The target was a cupin type-2 domain-containing protein, from a family known for its compact β-barrel fold. The binding site lay mostly on loops, centred on a stretch rich in aromatic residues and histidines.

Target sequence: MSNAKDYPYATHLDVKFPGLSIVDVPALVRACTDRWYNQTLCRVNDSVVRLGVMEGEYHWHKHENDDEFFFVLEGHFIIDLEDRSIDLRPREGFVVPKGVVHCTRAPERAVILMVETAAVVPTGDA

The starting design was an 84-residue helical minibinder: SNRRPSRYEQVKEVMAYQGRLMRRDPDISPEELVERSLRFARRNGFRFSLDNFANIVFDFLAENGRFEATLEEIRELAEEAMAQ

In silico complex, binder last:
Amino acid sequence: MSNAKDYPYATHLDVKFPGLSIVDVPALVRACTDRWYNQTLCRVNDSVVRLGVMEGEYHWHKHENDDEFFFVLEGHFIIDLEDRSIDLRPREGFVVPKGVVHCTRAPERAVILMVETAAVVPTGDA
Amino acid sequence: SNRRPSRYEQVKEVMAYQGRLMRRDPDISPEELVERSLRFARRNGFRFSLDNFANIVFDFLAENGRFEATLEEIRELAEEAMAQ
């Protein structure tokens, strides 16, 4: 019996769409029943494009070594910074630079794209 | 100094506590982890929304290779614990 879909909620590392494939976001959004779900769509060089279907709040965190781009497809997406809040509407984007503490939230269901460094560990020996 | 920890530092303190719990009991259940994490937060005056707290617990378990409970299951456990 295969259980190939058991992987961490916050990082679904499976690249769903290889090169030369249409990235079918509508199908993934229709299939998603989770309140807060983050999955990887495709890889572009050393970065990945991820899809978030989200309602609720994450927690305060930072990424020491990775910038993170957020781009809204549907709904409202809010990025709380320590000193202000960024309210993103459809077709708006925002980069949270590495080292910046933030907390993301979606008061109502939102659909977002994210671009960030791929979480692939190098396999070469030094 | 009696500076209040930032919201980020509060998350780090809860996760550090979770780490201490798991070192003492590597098989700690998600339910017990939720309950003890919430008591720790309350003792220290840390206030989290249900969603914040559920994600804190879920991410700690996931970072430690524990996936027996989904985020929604953790959220349900957290909601029950908070209702006490």
């Amino acid at each position: 019996m295969s259980n190939a879909k058991d992987y961490p909620y916050a990082t679904h590392l499976d690249v769903k769409f290889p090169g030369l494939s249409i990235v079918d976001v509508p199908a993934l959004v229709r299939a998603c029943t989770d309140r807060w779900y983050n999955q990887t769509l495709c890889r572009v060089n050393d970065s990945v494009v991820r899809l978030g279907v989200m309602e609720g709040e994450y927690h305060w965190h930072k990424h020491e070594n990775d910038d993170e781009f957020f781009f809204v497809l549907e709904g409202h997406f809010i990025i709380d910074l320590e000193d202000r809040s960024i309210d993103l509407r459809p077709r708006e984007g925002f980069v949270v630079p590495k080292g910046v503490v933030h907390c993301t939230r979606a008061p109502e269901r939102a659909v977002i794209l994210m671009v960030e460094t791929a979480a692939v560990v190098p396999t070469g020996d030094a | 100094s009696n500076r209040r920890p930032s919201r980020y530092e509060q998350v780090k303190e809860v996760m550090a506590y979770q780490g201490r719990l798991m070192r003492r009991d590597p098989d700690i259940s998600p339910e017990e982890l939720v309950e003890r994490s919430l008591r720790f937060a309350r003792r220290n005056g840390f206030r989290f929304s249900l969603d914040n707290f559920a994600n804190i617990v879920f991410d700690f378990l996931a970072e430690n290779g524990r996936f027996e409970a989904t985020l929604e299951e953790i959220r349900e456990l957290a909601e029950e614990a908070m209702a006490q």

All structures and outcomes here were computed, and none was confirmed by experiment. Each candidate made substitutions in the best binder so far, called the reference.

## Candidate 1: Y8→E + S49→G + D59→E

In the binder's first helix, Y8 rested against target W60, H61, K62 and V101. Binder S49 hydrogen-bonded to target E57, and binder D59 to target Y58 and H59. Bearing these substitutions, the binder was predicted to bind far less strongly. No reliable pose emerged, and the loss could not be assigned to any one change.

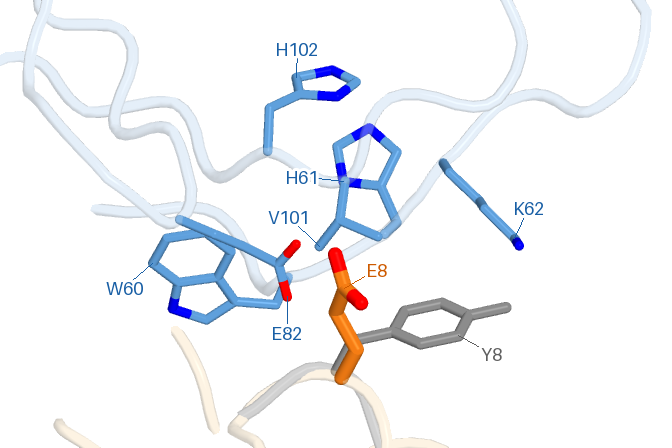
Y8→E laid onto the reference pose, with the old side chain gray, the new one orange, and target residues including W60, H61, K62 and V101 blue. Dashes in these pictures mark polar contacts in a single prediction; the description keeps to bonds found in a majority of the models.

## Candidate 2: R7→V + Y8→R + L71→R

Binder R7 lay against target W60, alongside binder Y8, while binder L71 grazed target W36. Versus the reference, this candidate was modelled to bind far worse. Its placement was uncertain, though disturbing two neighbours of the same tryptophan may have been costly.

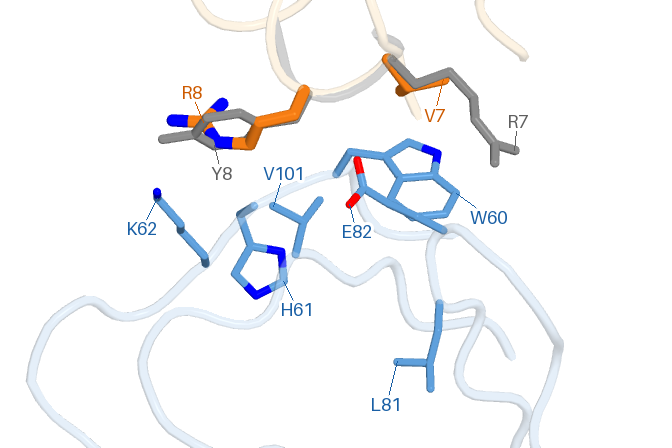
Y8→R and R7→V laid onto the reference pose, near target W60, H61 and K62.

## Candidate 3: S49→T

From a binder loop, S49 hydrogen-bonded to target E57. For predicted binding, S49→T was about neutral, and it was not kept. Threonine preserved the bond, presumably through its own hydroxyl. It also packed against target E57, and binder A62 met target Y9, without evident benefit.

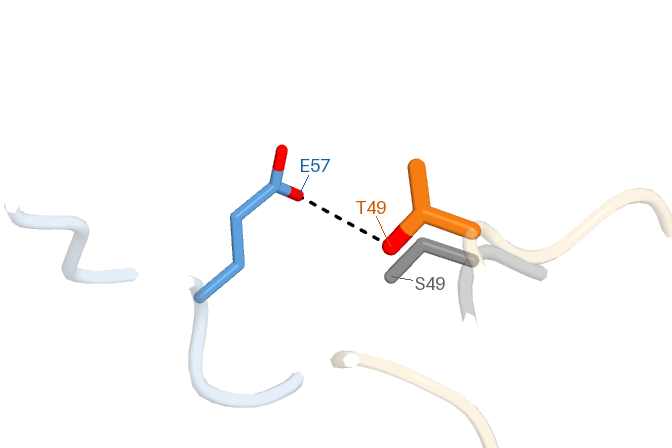
S49→T beside target E57.

## Candidate 4: Y8→N

The ring of binder Y8 lay across target W60, H61, K62 and V101. What Y8→N did to predicted binding was reduce it sharply, leaving no dependable pose. A short polar amide probably could not cover the surface that the ring had.

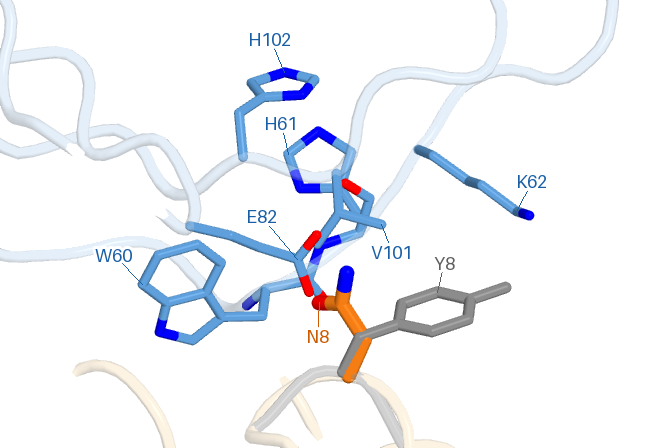
Y8→N laid onto the reference pose, among target W60, H61, K62 and V101.

## Candidate 5: R7→F

Binder R7 leaned on target W60. With R7→F in place, the binder was predicted to fall far short of the reference, and it could not be placed with confidence. Aromatic rings often pair well with tryptophan, but this spot may need a flexible chain or a positive charge.

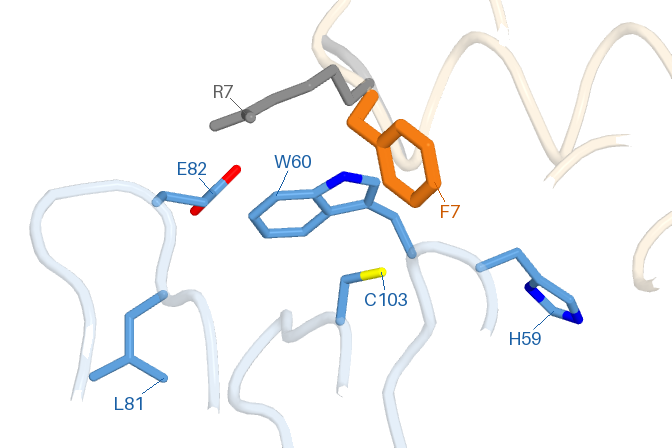
R7→F laid onto the reference pose, near target H59, W60 and E82.

## Candidate 6: R75→Q

In the binder's fourth helix, R75 sat close to another positive charge, target R35. With glutamine there, binding was expected to decrease. The pose became uncertain, and the contacts did not explain why removing an apparent repulsion hurt.

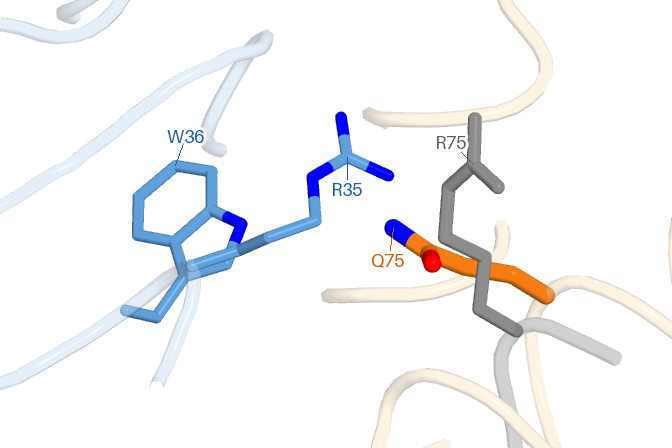
R75→Q near target R35 and W36.

## Candidate 7: S6→D + D51→N + I56→V

Binder S6 brushed target E82. In the binder's third helix, D51 lay against target G56 and E57, hydrogen-bonding to the latter's backbone, and binder I56 touched target H59. Bearing all three substitutions, the binder was predicted to bind far more weakly, with no trustworthy pose. Asparagine may have been a poorer partner for the backbone, but that change was not tested alone.

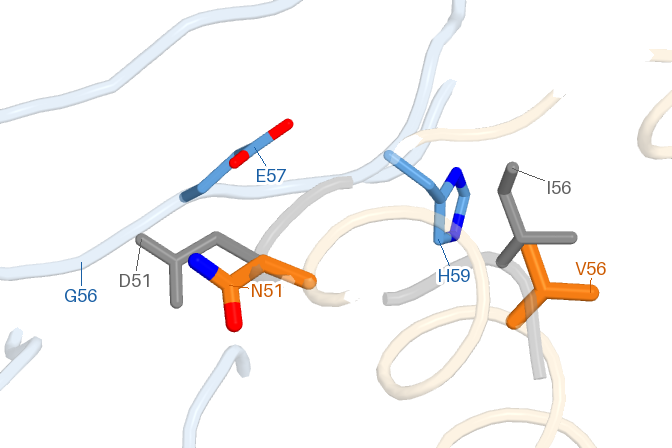
D51→N and I56→V with target G56, E57 and H59.

## Candidate 8: Y8→R

This time binder Y8, on the target patch around W60 and V101, became arginine by itself. Versus the reference, Y8→R was computed to bind far worse. No convincing pose remained, suggesting that a long, charged side chain could not stand in for the aromatic ring.

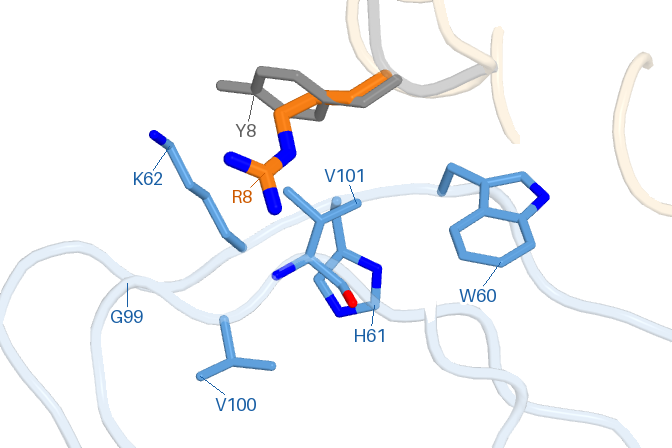
Y8→R laid onto the reference pose, facing target W60, H61, K62 and V101.

## Candidate 9: D51→T + N55→E + E72→L

Binder D51 and N55 both hydrogen-bonded to the backbone of target E57, with N55 also touching target Y58. Binder E72 formed a salt bridge with target R35. For predicted binding, the combination was strongly detrimental. It gave no reliable pose, perhaps because several polar contacts were disturbed together.

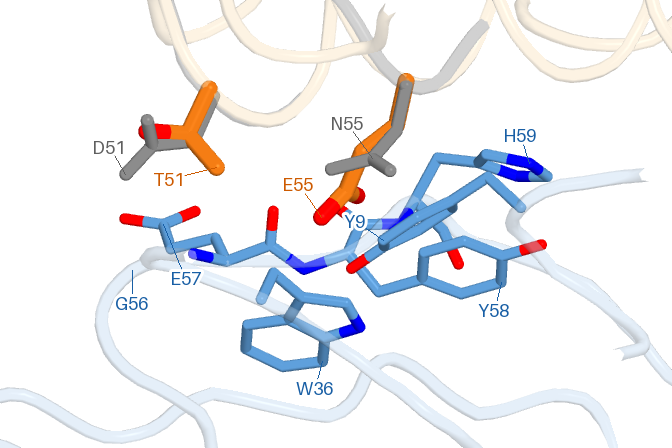
N55→E and D51→T laid onto the reference pose, by target G56, E57 and Y58.

## Candidate 10: Y8→Q + D59→E + L71→V

Binder Y8 covered the target's W60 patch, binder D59 bonded to target Y58 and H59, and binder L71 just reached target W36. The modelled effect on binding was a steep reduction, and the pose was unresolved. Losing the tyrosine was a plausible cause, though the other changes could have contributed.

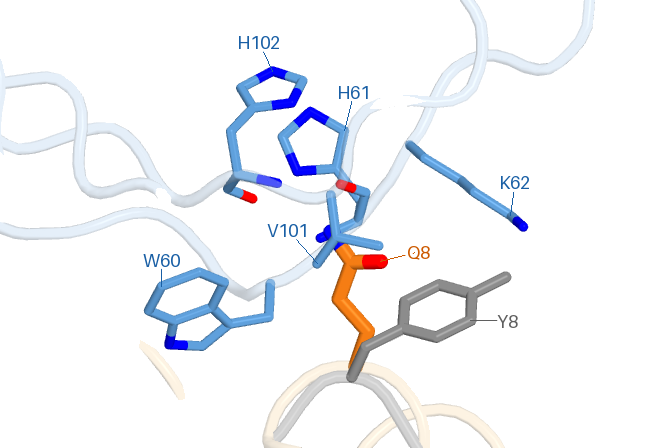
Y8→Q laid onto the reference pose, near target W60, H61, K62 and V101.

## Candidate 11: Y8→K + F67→Y + R75→H

Besides Y8 on the target's W60 patch, this candidate changed binder F67, which lay on target Y7 and P8, and binder R75, near target R35. With these in place, the binder was predicted to underperform the reference badly. It had no dependable pose, as with the single substitutions at binder positions 8 and 75. The effect of F67→Y remained unknown.

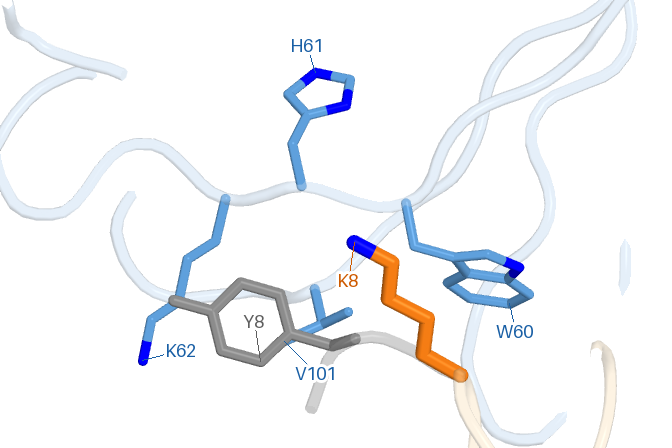
Y8→K with target W60, H61, K62 and V101.

## Candidate 12: N52→S

In the binder's third helix, N52 hydrogen-bonded to target E57 and the backbone of target Y58. Once serine replaced it, binding was expected to increase, and this became the new reference. Binder S52 kept the backbone bond and packed against target E57. The smaller side chain may have let the helix settle more comfortably against the loop.

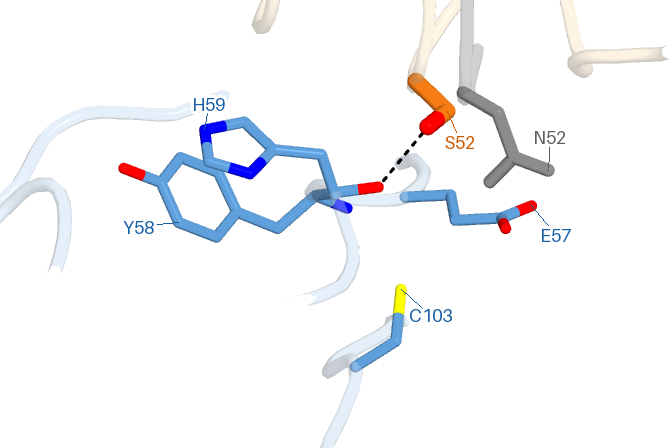
N52→S beside target E57, Y58 and H59.

## Candidate 13: R7→K + K12→R + N55→H

Binder R7 rested on target W60, while binder K12 had no consistent target contact. Binder N55 bonded to the backbone of target E57 and touched target Y58. Bearing these substitutions on top of N52→S, the binder was predicted to bind far more strongly, and all were carried forward.

Binder K7 still met target W60, and binder R12 still lacked a steady contact. Binder H55 gave up the backbone bond but lay against both target W36 and Y58. A ring meeting two aromatic neighbours could explain the gain, although no candidate isolated it.

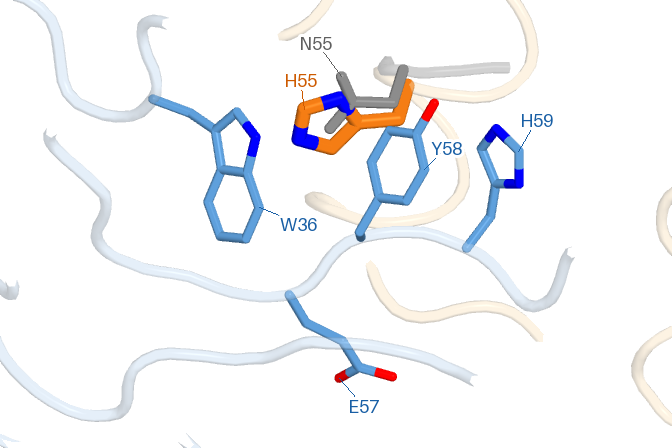
N55→H among target W36, E57, Y58 and H59.

## Candidate 14: A62→I

Binder A62, in the third helix, only skimmed target Y9. Versus the reference, A62→I was predicted to bind about equally well, so alanine stayed. Binder I62 and F58 both packed against target Y9, suggesting that extra hydrophobic contact there was worth little.

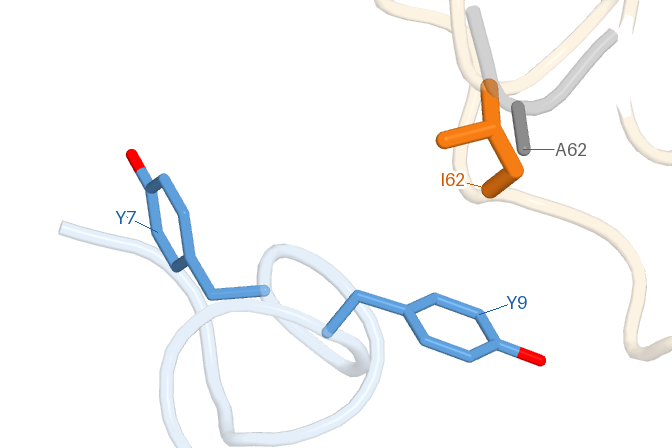
A62→I near target Y7 and Y9.

## Candidate 15: S52→N + I56→H + T70→S

In the current reference, binder S52 hydrogen-bonded to target E57, including backbone to backbone, and to the backbone of target Y58. Binder I56 touched target H59, and binder T70 made no stable contact. For modelled binding, these substitutions were highly detrimental.

Binder N52 kept the bond to target Y58 but lost those to target E57. Binder N52 and H56 both lay against target H59, while binder V11 lost contact with it. The reversal at position 52 probably contributed, given candidate 12, and histidine may have unsettled the packing further.

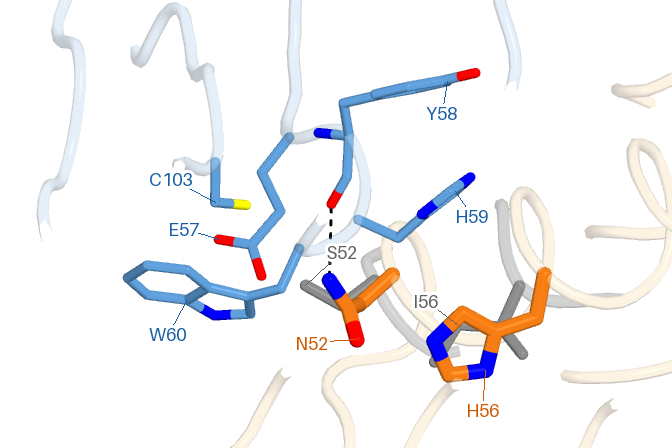
S52→N and I56→H with target E57, Y58, H59 and W60.

## Candidate 16: D51→Y + E63→L + L71→M

Binder D51 sat on target G56 and E57, bonding to the latter's backbone. Binder E63 grazed target Y9 and G124, and binder L71 grazed target W36. What this variant did to predicted binding was reduce it greatly.

Binder Y51 lay against target W36 and G56 without the backbone bond, binder L63 brushed target T123, and binder M71 had no steady contact. Binder S52 also lost a hydrogen bond to target E57, and binder R75 its packing on target R35. The bulky tyrosine may have disrupted the polar fit, though it was not tested alone.

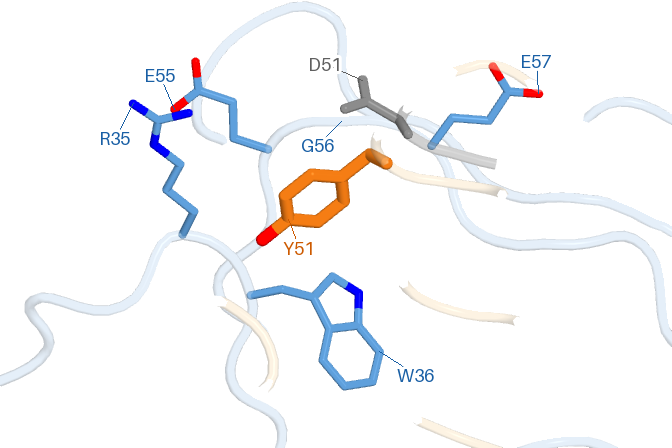
D51→Y near target R35, W36, G56 and E57.

## What this target wants

The best design overall was candidate 13, carrying R7→K + K12→R + N52→S + N55→H. It had a confidently modelled interface and was predicted to bind far better than the start.

Final sequence: SNRRPSKYEQVREVMAYQGRLMRRDPDISPEELVERSLRFARRNGFRFSLDSFAHIVFDFLAENGRFEATLEEIRELAEEAMAQ

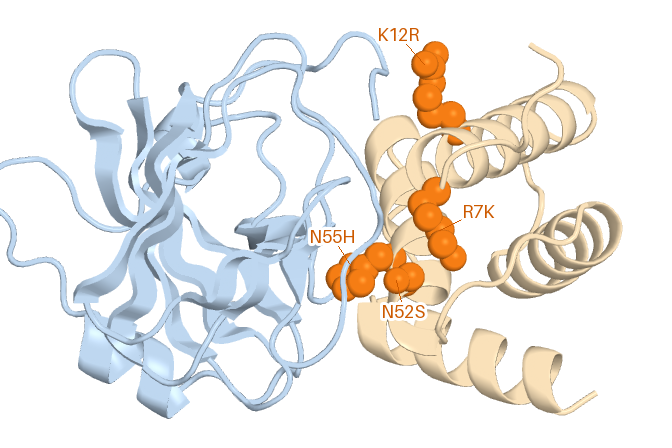
The final complex, with the target pale blue, the binder pale orange, and side chains that differ from the start as orange spheres.

The predictions favored a binder that gripped the target loop from G56 to K62 with two helices. On the binder's first helix, that meant tyrosine at position 8, a flexible, positive side chain at 7 against target W60, and valine at 11 against target H59.

Around the binder's third helix, they favored a hydroxyl at 49, aspartate at 51 and a small serine at 52, all facing target E57. The best model also had binder H55 against target W36 and Y58, with binder I56 and D59 meeting target H59. The evidence for positions 51, 55, 56 and 59 came only from combined substitutions, and position 11 was never varied.

The predictions argued against amide or charged replacements for binder Y8, phenylalanine at 7, and glutamine at 75, despite the like charges there. Extra bulk at binder positions 49 and 62 was tolerated but brought no predicted gain.